# PIN domain-containing protein: a minibinder, one mutant at a time

The target is a bacterial PIN domain-containing protein: MKLDEALTGVTALGFDTSPFIYFVERYPTYLALVREVVQRVDTGTVAGYSSVITLTEVLTQPKRTGAISLENEYRDLLLHSRNFALIPIGTAIAERAADLRARYNLRTPDALQIAAALSVGCEAFLTNDNGLKRVTELRVLVLDELE
The starting minibinder, which serves as the first reference: SAFKTEEERERFREYAQEKLAQFKAARDAAPDGDAADRAIANRAMSDFRLLFFEIGDLGNVSLEEAERRGREIYEKYKDSPSAAARKIMEIQFN

Predicted complex (target, then binder):
Amino acid sequence: MKLDEALTGVTALGFDTSPFIYFVERYPTYLALVREVVQRVDTGTVAGYSSVITLTEVLTQPKRTGAISLENEYRDLLLHSRNFALIPIGTAIAERAADLRARYNLRTPDALQIAAALSVGCEAFLTNDNGLKRVTELRVLVLDELE
Amino acid sequence: SAFKTEEERERFREYAQEKLAQFKAARDAAPDGDAADRAIANRAMSDFRLLFFEIGDLGNVSLEEAERRGREIYEKYKDSPSAAARKIMEIQFN
Repeated sequence: MKLDEALTGVTALGFDTSPFIYFVERYPTYLALVREVVQRVDTGTVAGYSSVITLTEVLTQPKRTGAISLENEYRDLLLHSRNFALIPIGTAIAERAADLRARYNLRTPDALQIAAALSVGCEAFLTNDNGLKRVTELRVLVLDELE
Repeated sequence: SAFKTEEERERFREYAQEKLAQFKAARDAAPDGDAADRAIANRAMSDFRLLFFEIGDLGNVSLEEAERRGREIYEKYKDSPSAAARKIMEIQFN
């Protein structure tokens, strides 16, 4: 499916962690595609959102290895990008995540990411985990299915 | 928190969803080919998404603070060159 078709009618796009890793670390399979998504956020074509879970997940390995430059690159992307916001996780998101876990048997980090996206009104959620397509509350876009 | 009960909080979330749908309709009705106007409208919608989230989900915004931040958003866009952004202000504050 082409990216334009997949994003038809989407004003707010939620992000899993993997698109940011593919973008920053230039993963060859996905780089062109995630660059196009990031460009749509940067221009304001769509508003981008993720949760603070993403921050934890992208910083862990750079902190473990002392890769300060990479750590700062992730921090700048997630905290200072135009038309993008990281969503804090409070009790309401935690309760919504529990409902999603009960309904779809999601892992806790996945449920929290989707719950955060739902809580700010995202119509779509970008991931490379095909298993998340079980969630029907929003349009789950799997990177392996996009072009 | 602006809410005494979970029922009041859930009614606010429903209200917020309805408003965001009205804002989206206003953006989609904008004249063809004006990507810059749509980008401004998307930013206005994002400002409301975040405010509604702080009121309804975080619950750390008083009614007075909510009114103040709503007025700040209104002032930001009331004279915007984006007709869609101005319409969103009318929908929210009319």

All structures and outcomes here are computed predictions, with no assay behind them, so whether any of these designs really binds is unknown.

1. What happens when D57, on the binder's helix 2, becomes glycine (D57G)? The mutation is predicted to destabilize the complex, and the reference stays as it was. D57 packs on the target's A92, forms a salt bridge with its R96 and hydrogen-bonds to its S119. G57 only grazes A92, and the binder's R49 also loses its packing on the target's V120. Glycine has no side chain to carry charge or hydrogen bonds, which probably explains much of the loss.

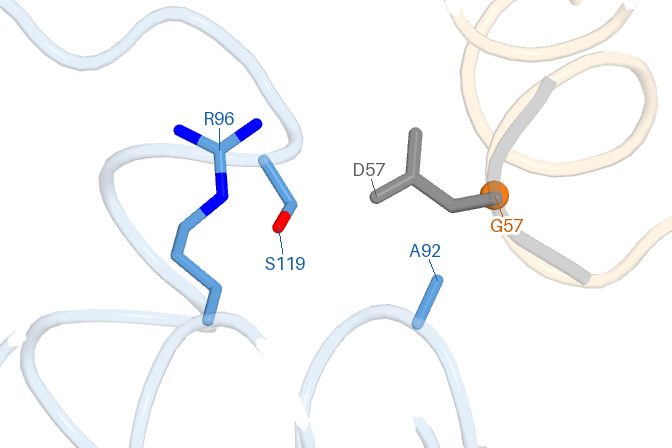
Close-up of D57G with the target's A92, R96 and S119; the old side chain is gray, the new one orange and the target's residues blue. Dashes in these pictures mark polar contacts in a single prediction; the text counts only contacts that most of the models share.

2. Can the reference take R27V on helix 1 together with R49T + F53I on helix 2? There is a large predicted loss, and none of the three is kept. In the reference, R27 lightly touches the target's T11. R49 hydrogen-bonds to T11 and to the backbone of V120 while packing on A12, Y49 and V120, and F53 packs on I87, P88, I93, S119 and V120. The mutant has no dependable predicted placement, so its new contacts can't be read. Two large side chains shrinking at once may be too much, but the trial can't say which mutation matters most.

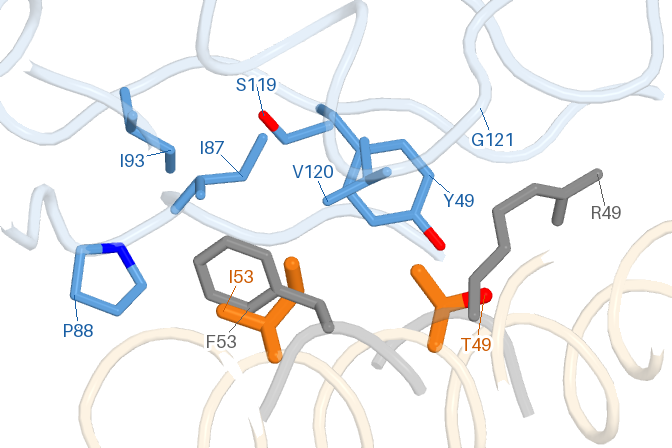
Close-up of R49T and F53I with the target's Y49, I87, P88, I93, S119, V120 and G121.

3. Does I40T matter, at a helix 2 position with no steady contact to the target? It does: predicted affinity is higher, and I40T joins the reference. Threonine makes no steady contact either, so the interface doesn't explain the gain. Swapping a greasy side chain for a more polar one might suit the binder itself, but that is only a guess.

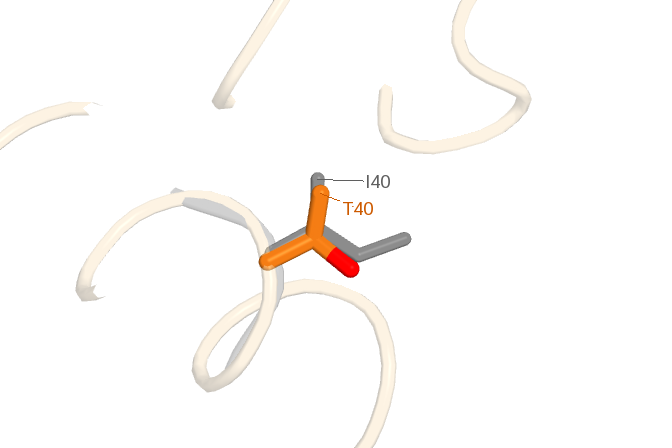
Close-up of I40T, with no target residue close enough to be drawn.

4. Leucine and isoleucine are equally greasy and the same size, so is L50I on helix 2 a harmless swap? Not by this prediction: the loss is large, and L50 stays. L50 packs on the target's Y49 and A85, while the mutant has no trustworthy pose to compare. Since size and greasiness are unchanged, the different branching of isoleucine is the likeliest cause.

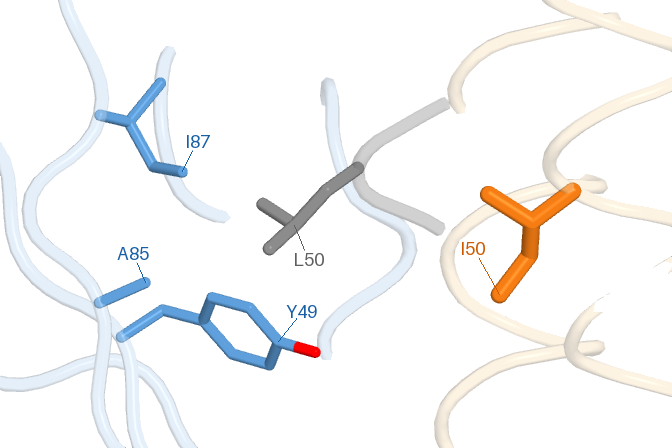
Close-up of L50I, with the mutant laid onto the earlier design's pose, and the target's Y49, A85 and I87.

5. What do A21R on helix 1 and S46H + D57N on helix 2 do together? The trio is predicted to stabilize the complex, and all three mutations enter the reference. Position 21 has no steady target contact before or after. S46 only hydrogen-bonds to the target's Y49; H46 keeps that bond and also packs on A47, Y49, N83 and F84. N57 still packs on A92 but loses the hydrogen bond to S119, and L50 loses its packing on Y49. The broader histidine, with its aromatic ring, may well contribute, though no mutation here is tested alone.

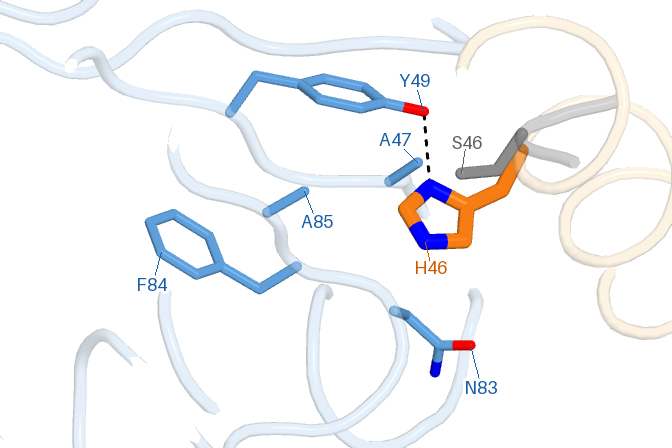
Close-up of S46H with the target's A47, Y49, N83, F84 and A85.

6. Does L50I fare any better on helix 2 when it comes with R43S + N57W? Predicted affinity is still lower than the reference's, though not drastically so, and nothing is carried forward. R43 packs on the target's N83, which S43 hardly reaches. L50's packing on A85 gives way to faint touches on Y49, A85 and I87. W57 trades A92 for S119, and R49 gains a hydrogen bond to the backbone of G121, while the binder's K24 loses its salt bridge with E123. The thinner contacts at 43 and 50 fit the loss, but the three mutations can't be separated.

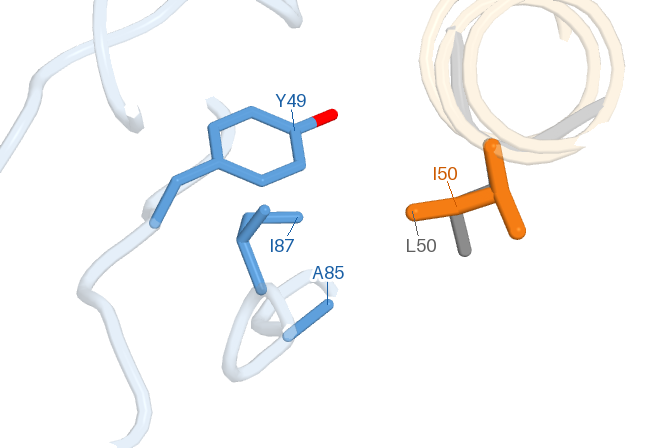
Close-up of L50I with the target's Y49, A85 and I87.

7. Are close relatives good enough in K24R on helix 1 plus L50V + F53M on helix 2? The prediction is a large loss, and the reference is unchanged. R24 keeps the salt bridge with the target's E123 but drops K24's hydrogen bond to the backbone of G9 and its packing on G9 and T11. V50 scarcely meets A85. M53 holds on to I87, P88 and V120 but gives up I93 and S119, and A39 no longer packs on G44. Similar chemistry doesn't guarantee the same fit, although the blame can't be divided.

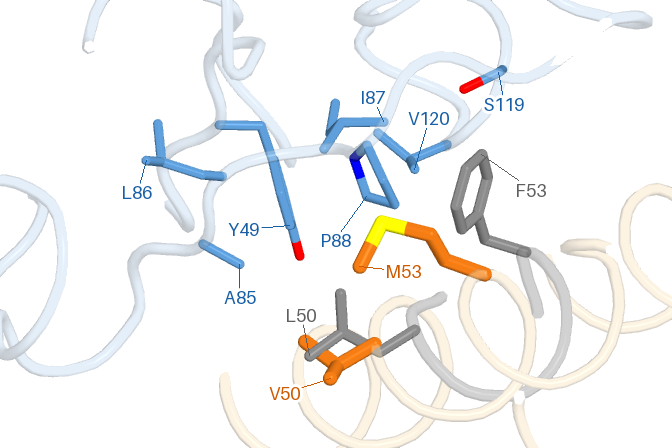
Close-up of F53M and L50V with the target's Y49, A85, L86, I87, P88, S119 and V120.

8. What if the polar contacts are rewritten with K24R on helix 1 and N42E + R49Q on helix 2? The combination is predicted to destabilize the complex severely, and it is dropped. K24 and R49 have the roles already described, and N42 hydrogen-bonds to the backbone of the target's G44 and T45. No reliable pose remains for the mutant. Two of the changes remove positive charge or add negative charge, which may hurt near the target, but the trial doesn't isolate either.

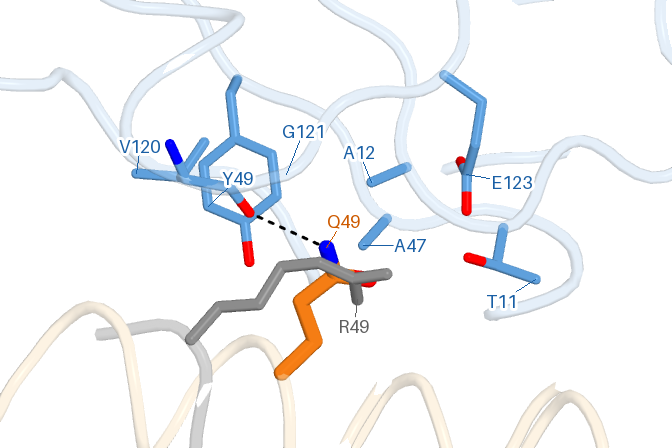
Close-up of R49Q with the target's T11, A12, A47, Y49, V120, G121 and E123.

9. How much rests on the ring of F53, on helix 2? F53A, tested alone, brings a large predicted loss, so F53 remains. The phenylalanine packs on the target's I87, P88, I93, S119 and V120, while A53 only brushes S119 and V120. L50 regains packing on Y49, and N57 gains a hydrogen bond to the backbone of S119, yet these don't make up the difference. Alanine is probably just too small to fill the space.

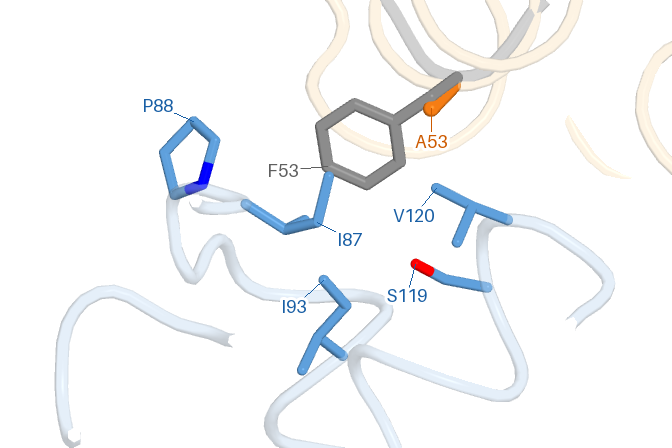
Close-up of F53A with the target's I87, P88, I93, S119 and V120.

10. Can a histidine stand in for the methionine at position 45 of helix 2 (M45H)? Predicted affinity is much lower, and the reference keeps M45. The methionine packs on the target's T11; H45 makes only slight contact there, and K24 loses its salt bridge with E123. A more polar side chain seems a poor substitute for a flexible, greasy one at this spot.

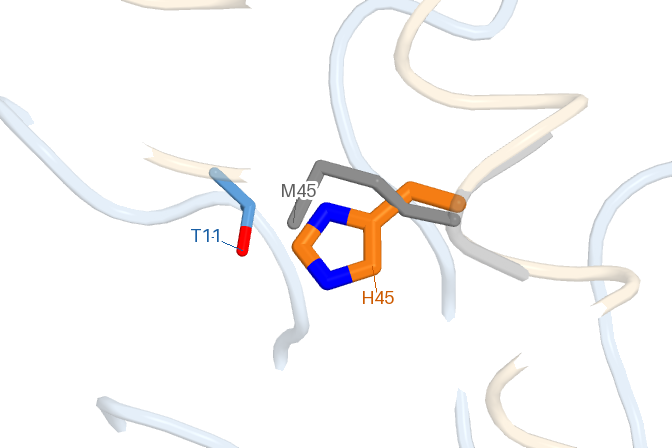
Close-up of M45H with the target's T11.

11. If R49 keeps its positive charge and F53 stays greasy, does helix 2 tolerate R49K + F53L + N57M? No, the predicted loss is large and all three are discarded. The reference's contacts from R49 and F53, and N57's packing on A92, have no readable counterparts, because the mutant lacks a dependable pose. Charge and greasiness alone may not replace the original shapes, but the mutations remain tangled together.

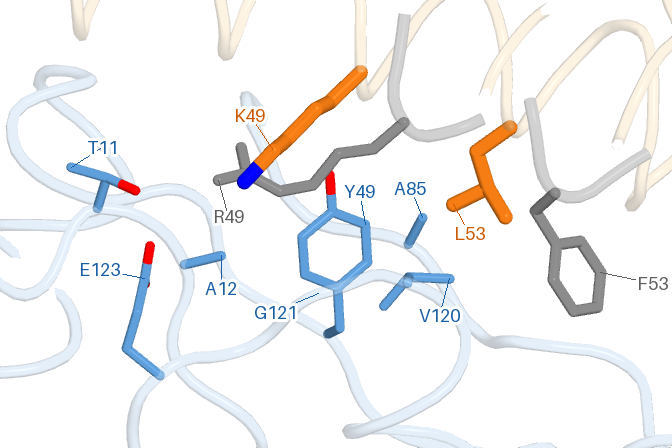
Close-up of R49K and F53L with the target's T11, A12, Y49, A85, V120, G121 and E123.

12. What does P31K do in a binder loop, away from any steady target contact? Essentially nothing: predicted affinity is unchanged, and the reference keeps P31. Neither side chain makes a steady contact with the target, which is consistent with a neutral result.

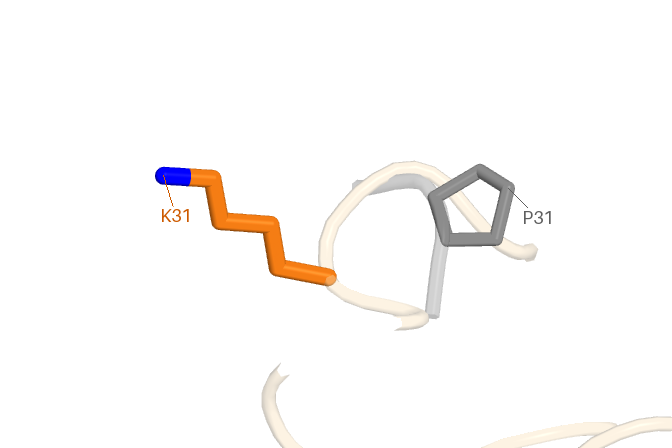
Close-up of P31K, with no target residue close enough to be drawn.

13. Would bulkier or greasier side chains help, with L20F on helix 1 and R49L + F53Y on helix 2? They are predicted to destabilize the complex strongly, and the reference stands. L20 only skims the target's V120, whereas R49 and F53 make broad contacts. The mutant's placement is too uncertain to compare. Leucine cannot form the hydrogen bonds of R49, a plausible part of the problem, though not one this trio isolates.

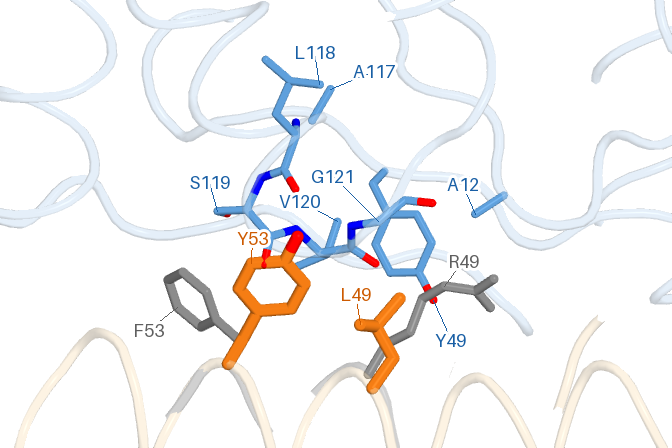
Close-up of F53Y and R49L, with the mutant laid onto the earlier design's pose, and the target's A12, Y49, A117, L118, S119, V120 and G121.

14. What if position 49 of helix 2 receives a large aromatic, R49W, with nothing else changed? The predicted loss is again large, and R49 is retained. No dependable pose shows where W49 would go. Tryptophan is big but carries no positive charge, so bulk seems unable to replace what arginine offers between T11, Y49 and V120.

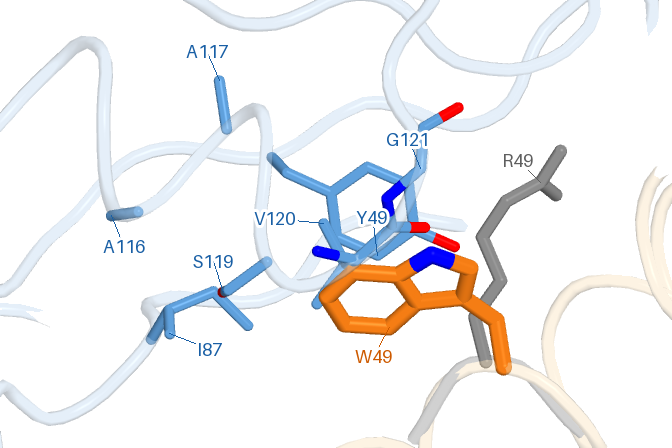
Close-up of R49W, with the mutant laid onto the earlier design's pose, and the target's Y49, I87, A116, A117, S119, V120 and G121.

15. Does an aromatic suit helix 1 at position 27 (R27F)? Here there is a predicted gain, and R27F becomes part of the reference. Both R27 and F27 pack on the target's T11. With F27 in place, N42 also packs on T11 and hydrogen-bonds to its backbone, while K24 loses its salt bridge with E123. A greasy ring may pack better than a charged chain here, and the extra N42 contacts fit the gain.

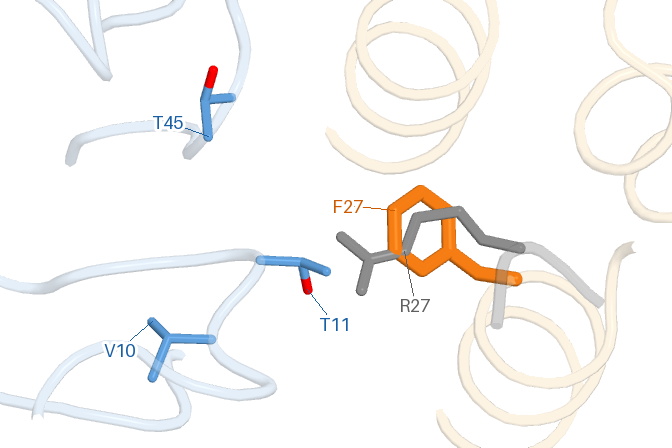
Close-up of R27F with the target's V10, T11 and T45.

16. Can helix 2 gain from added contact through A39Y + F53Y + L58I? Predicted affinity is lower, and the reference is kept. Y39 extends A39's packing on the target's G44 to T43 and T45. Y53 preserves all of F53's packing and adds a hydrogen bond to the backbone of P88, while I58 still packs on P88. R49 gains a hydrogen bond to Y49 but loses the one to the backbone of V120; N42 and R43 each lose a backbone hydrogen bond, to T45 and T43. The bulky tyrosine at 39 may disturb its neighbors, but the cause isn't isolated.

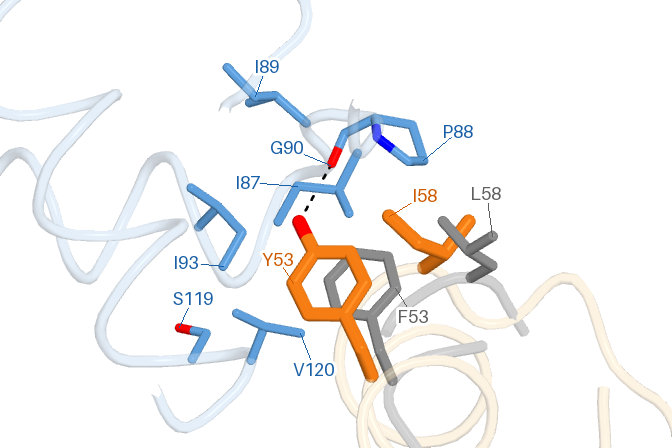
Close-up of F53Y and L58I with the target's I87, P88, I89, G90, I93, S119 and V120.

17. Is histidine, smaller but still able to hydrogen-bond, enough at position 49 of helix 2 (R49H)? It is not: the mutant shows a large predicted loss and is set aside. In this reference R49 also forms a salt bridge with the target's E123, on top of its contacts with T11, A12, Y49 and V120. No reliable pose survives for H49. Its shorter reach and weaker positive charge are the likely shortcomings.

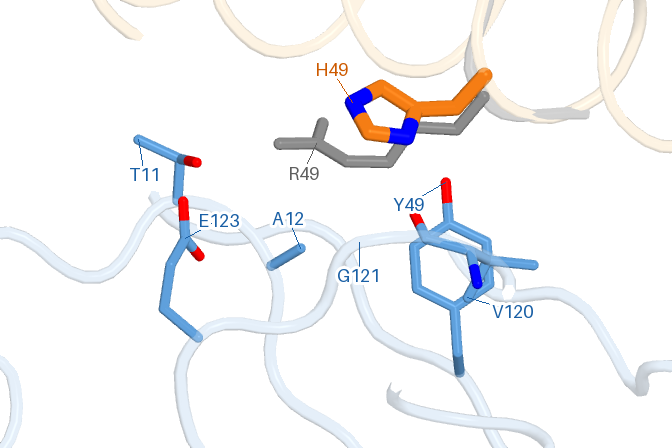
Close-up of R49H with the target's T11, A12, Y49, V120, G121 and E123.

18. And tyrosine, which pairs an aromatic ring with a hydroxyl (R49Y)? This mutation too is predicted to destabilize the complex badly, so R49 stays. The mutant's position on the target is unresolved, leaving no new contacts to weigh. Tyrosine cannot supply the positive charge that meets E123, which may be part of the reason.

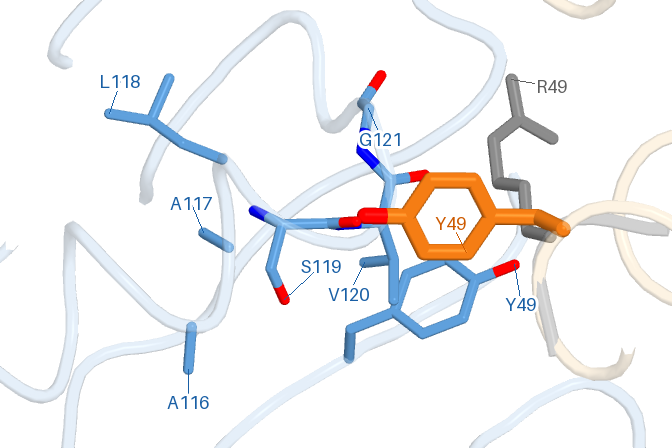
Close-up of R49Y, with the mutant laid onto the earlier design's pose, and the target's Y49, A116, A117, L118, S119, V120 and G121.

The best design overall is therefore the starting binder with A21R + R27F + I40T + S46H + D57N, a large predicted gain over the start: SAFKTEEERERFREYAQEKLRQFKAAFDAAPDGDAADRATANRAMHDFRLLFFEIGNLGNVSLEEAERRGREIYEKYKDSPSAAARKIMEIQFN

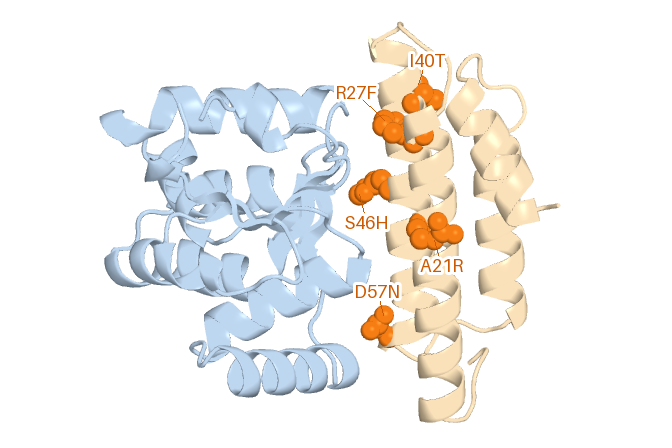
The whole final complex, with the target pale blue, the binder pale orange and the side chains that differ from the start shown as orange spheres.

What does this target want from a binder? The predictions favor a helix 2 built around R49 and F53. Position 49 wants arginine, whose charge and hydrogen bonds serve T11, V120 and E123: tryptophan, histidine and tyrosine each fail alone, and threonine, glutamine, lysine and leucine appear only in losing combinations. Position 53 wants a large aromatic to fill the patch around I87, P88, I93, S119 and V120. Alanine is clearly too small there; tyrosine keeps the contacts, but only in mutants that lose for reasons not isolated.

Next to these, L50 should stay leucine, since isoleucine loses heavily alone, and M45 should stay greasy and flexible against T11. Phenylalanine at 27 is favored beside the same threonine. Histidine at 46 and asparagine at 57 look promising, but they arrive together with A21R, so their separate worth is unknown. Keeping K24 and N42 is prudent, because their replacements appear only in losing combinations.

The things to avoid are glycine at 57, shrinking F53, and trusting that a similar residue will fit. Contact counts deserve caution as well: I40T helps without touching the target, and added contacts don't rescue A39Y + F53Y + L58I.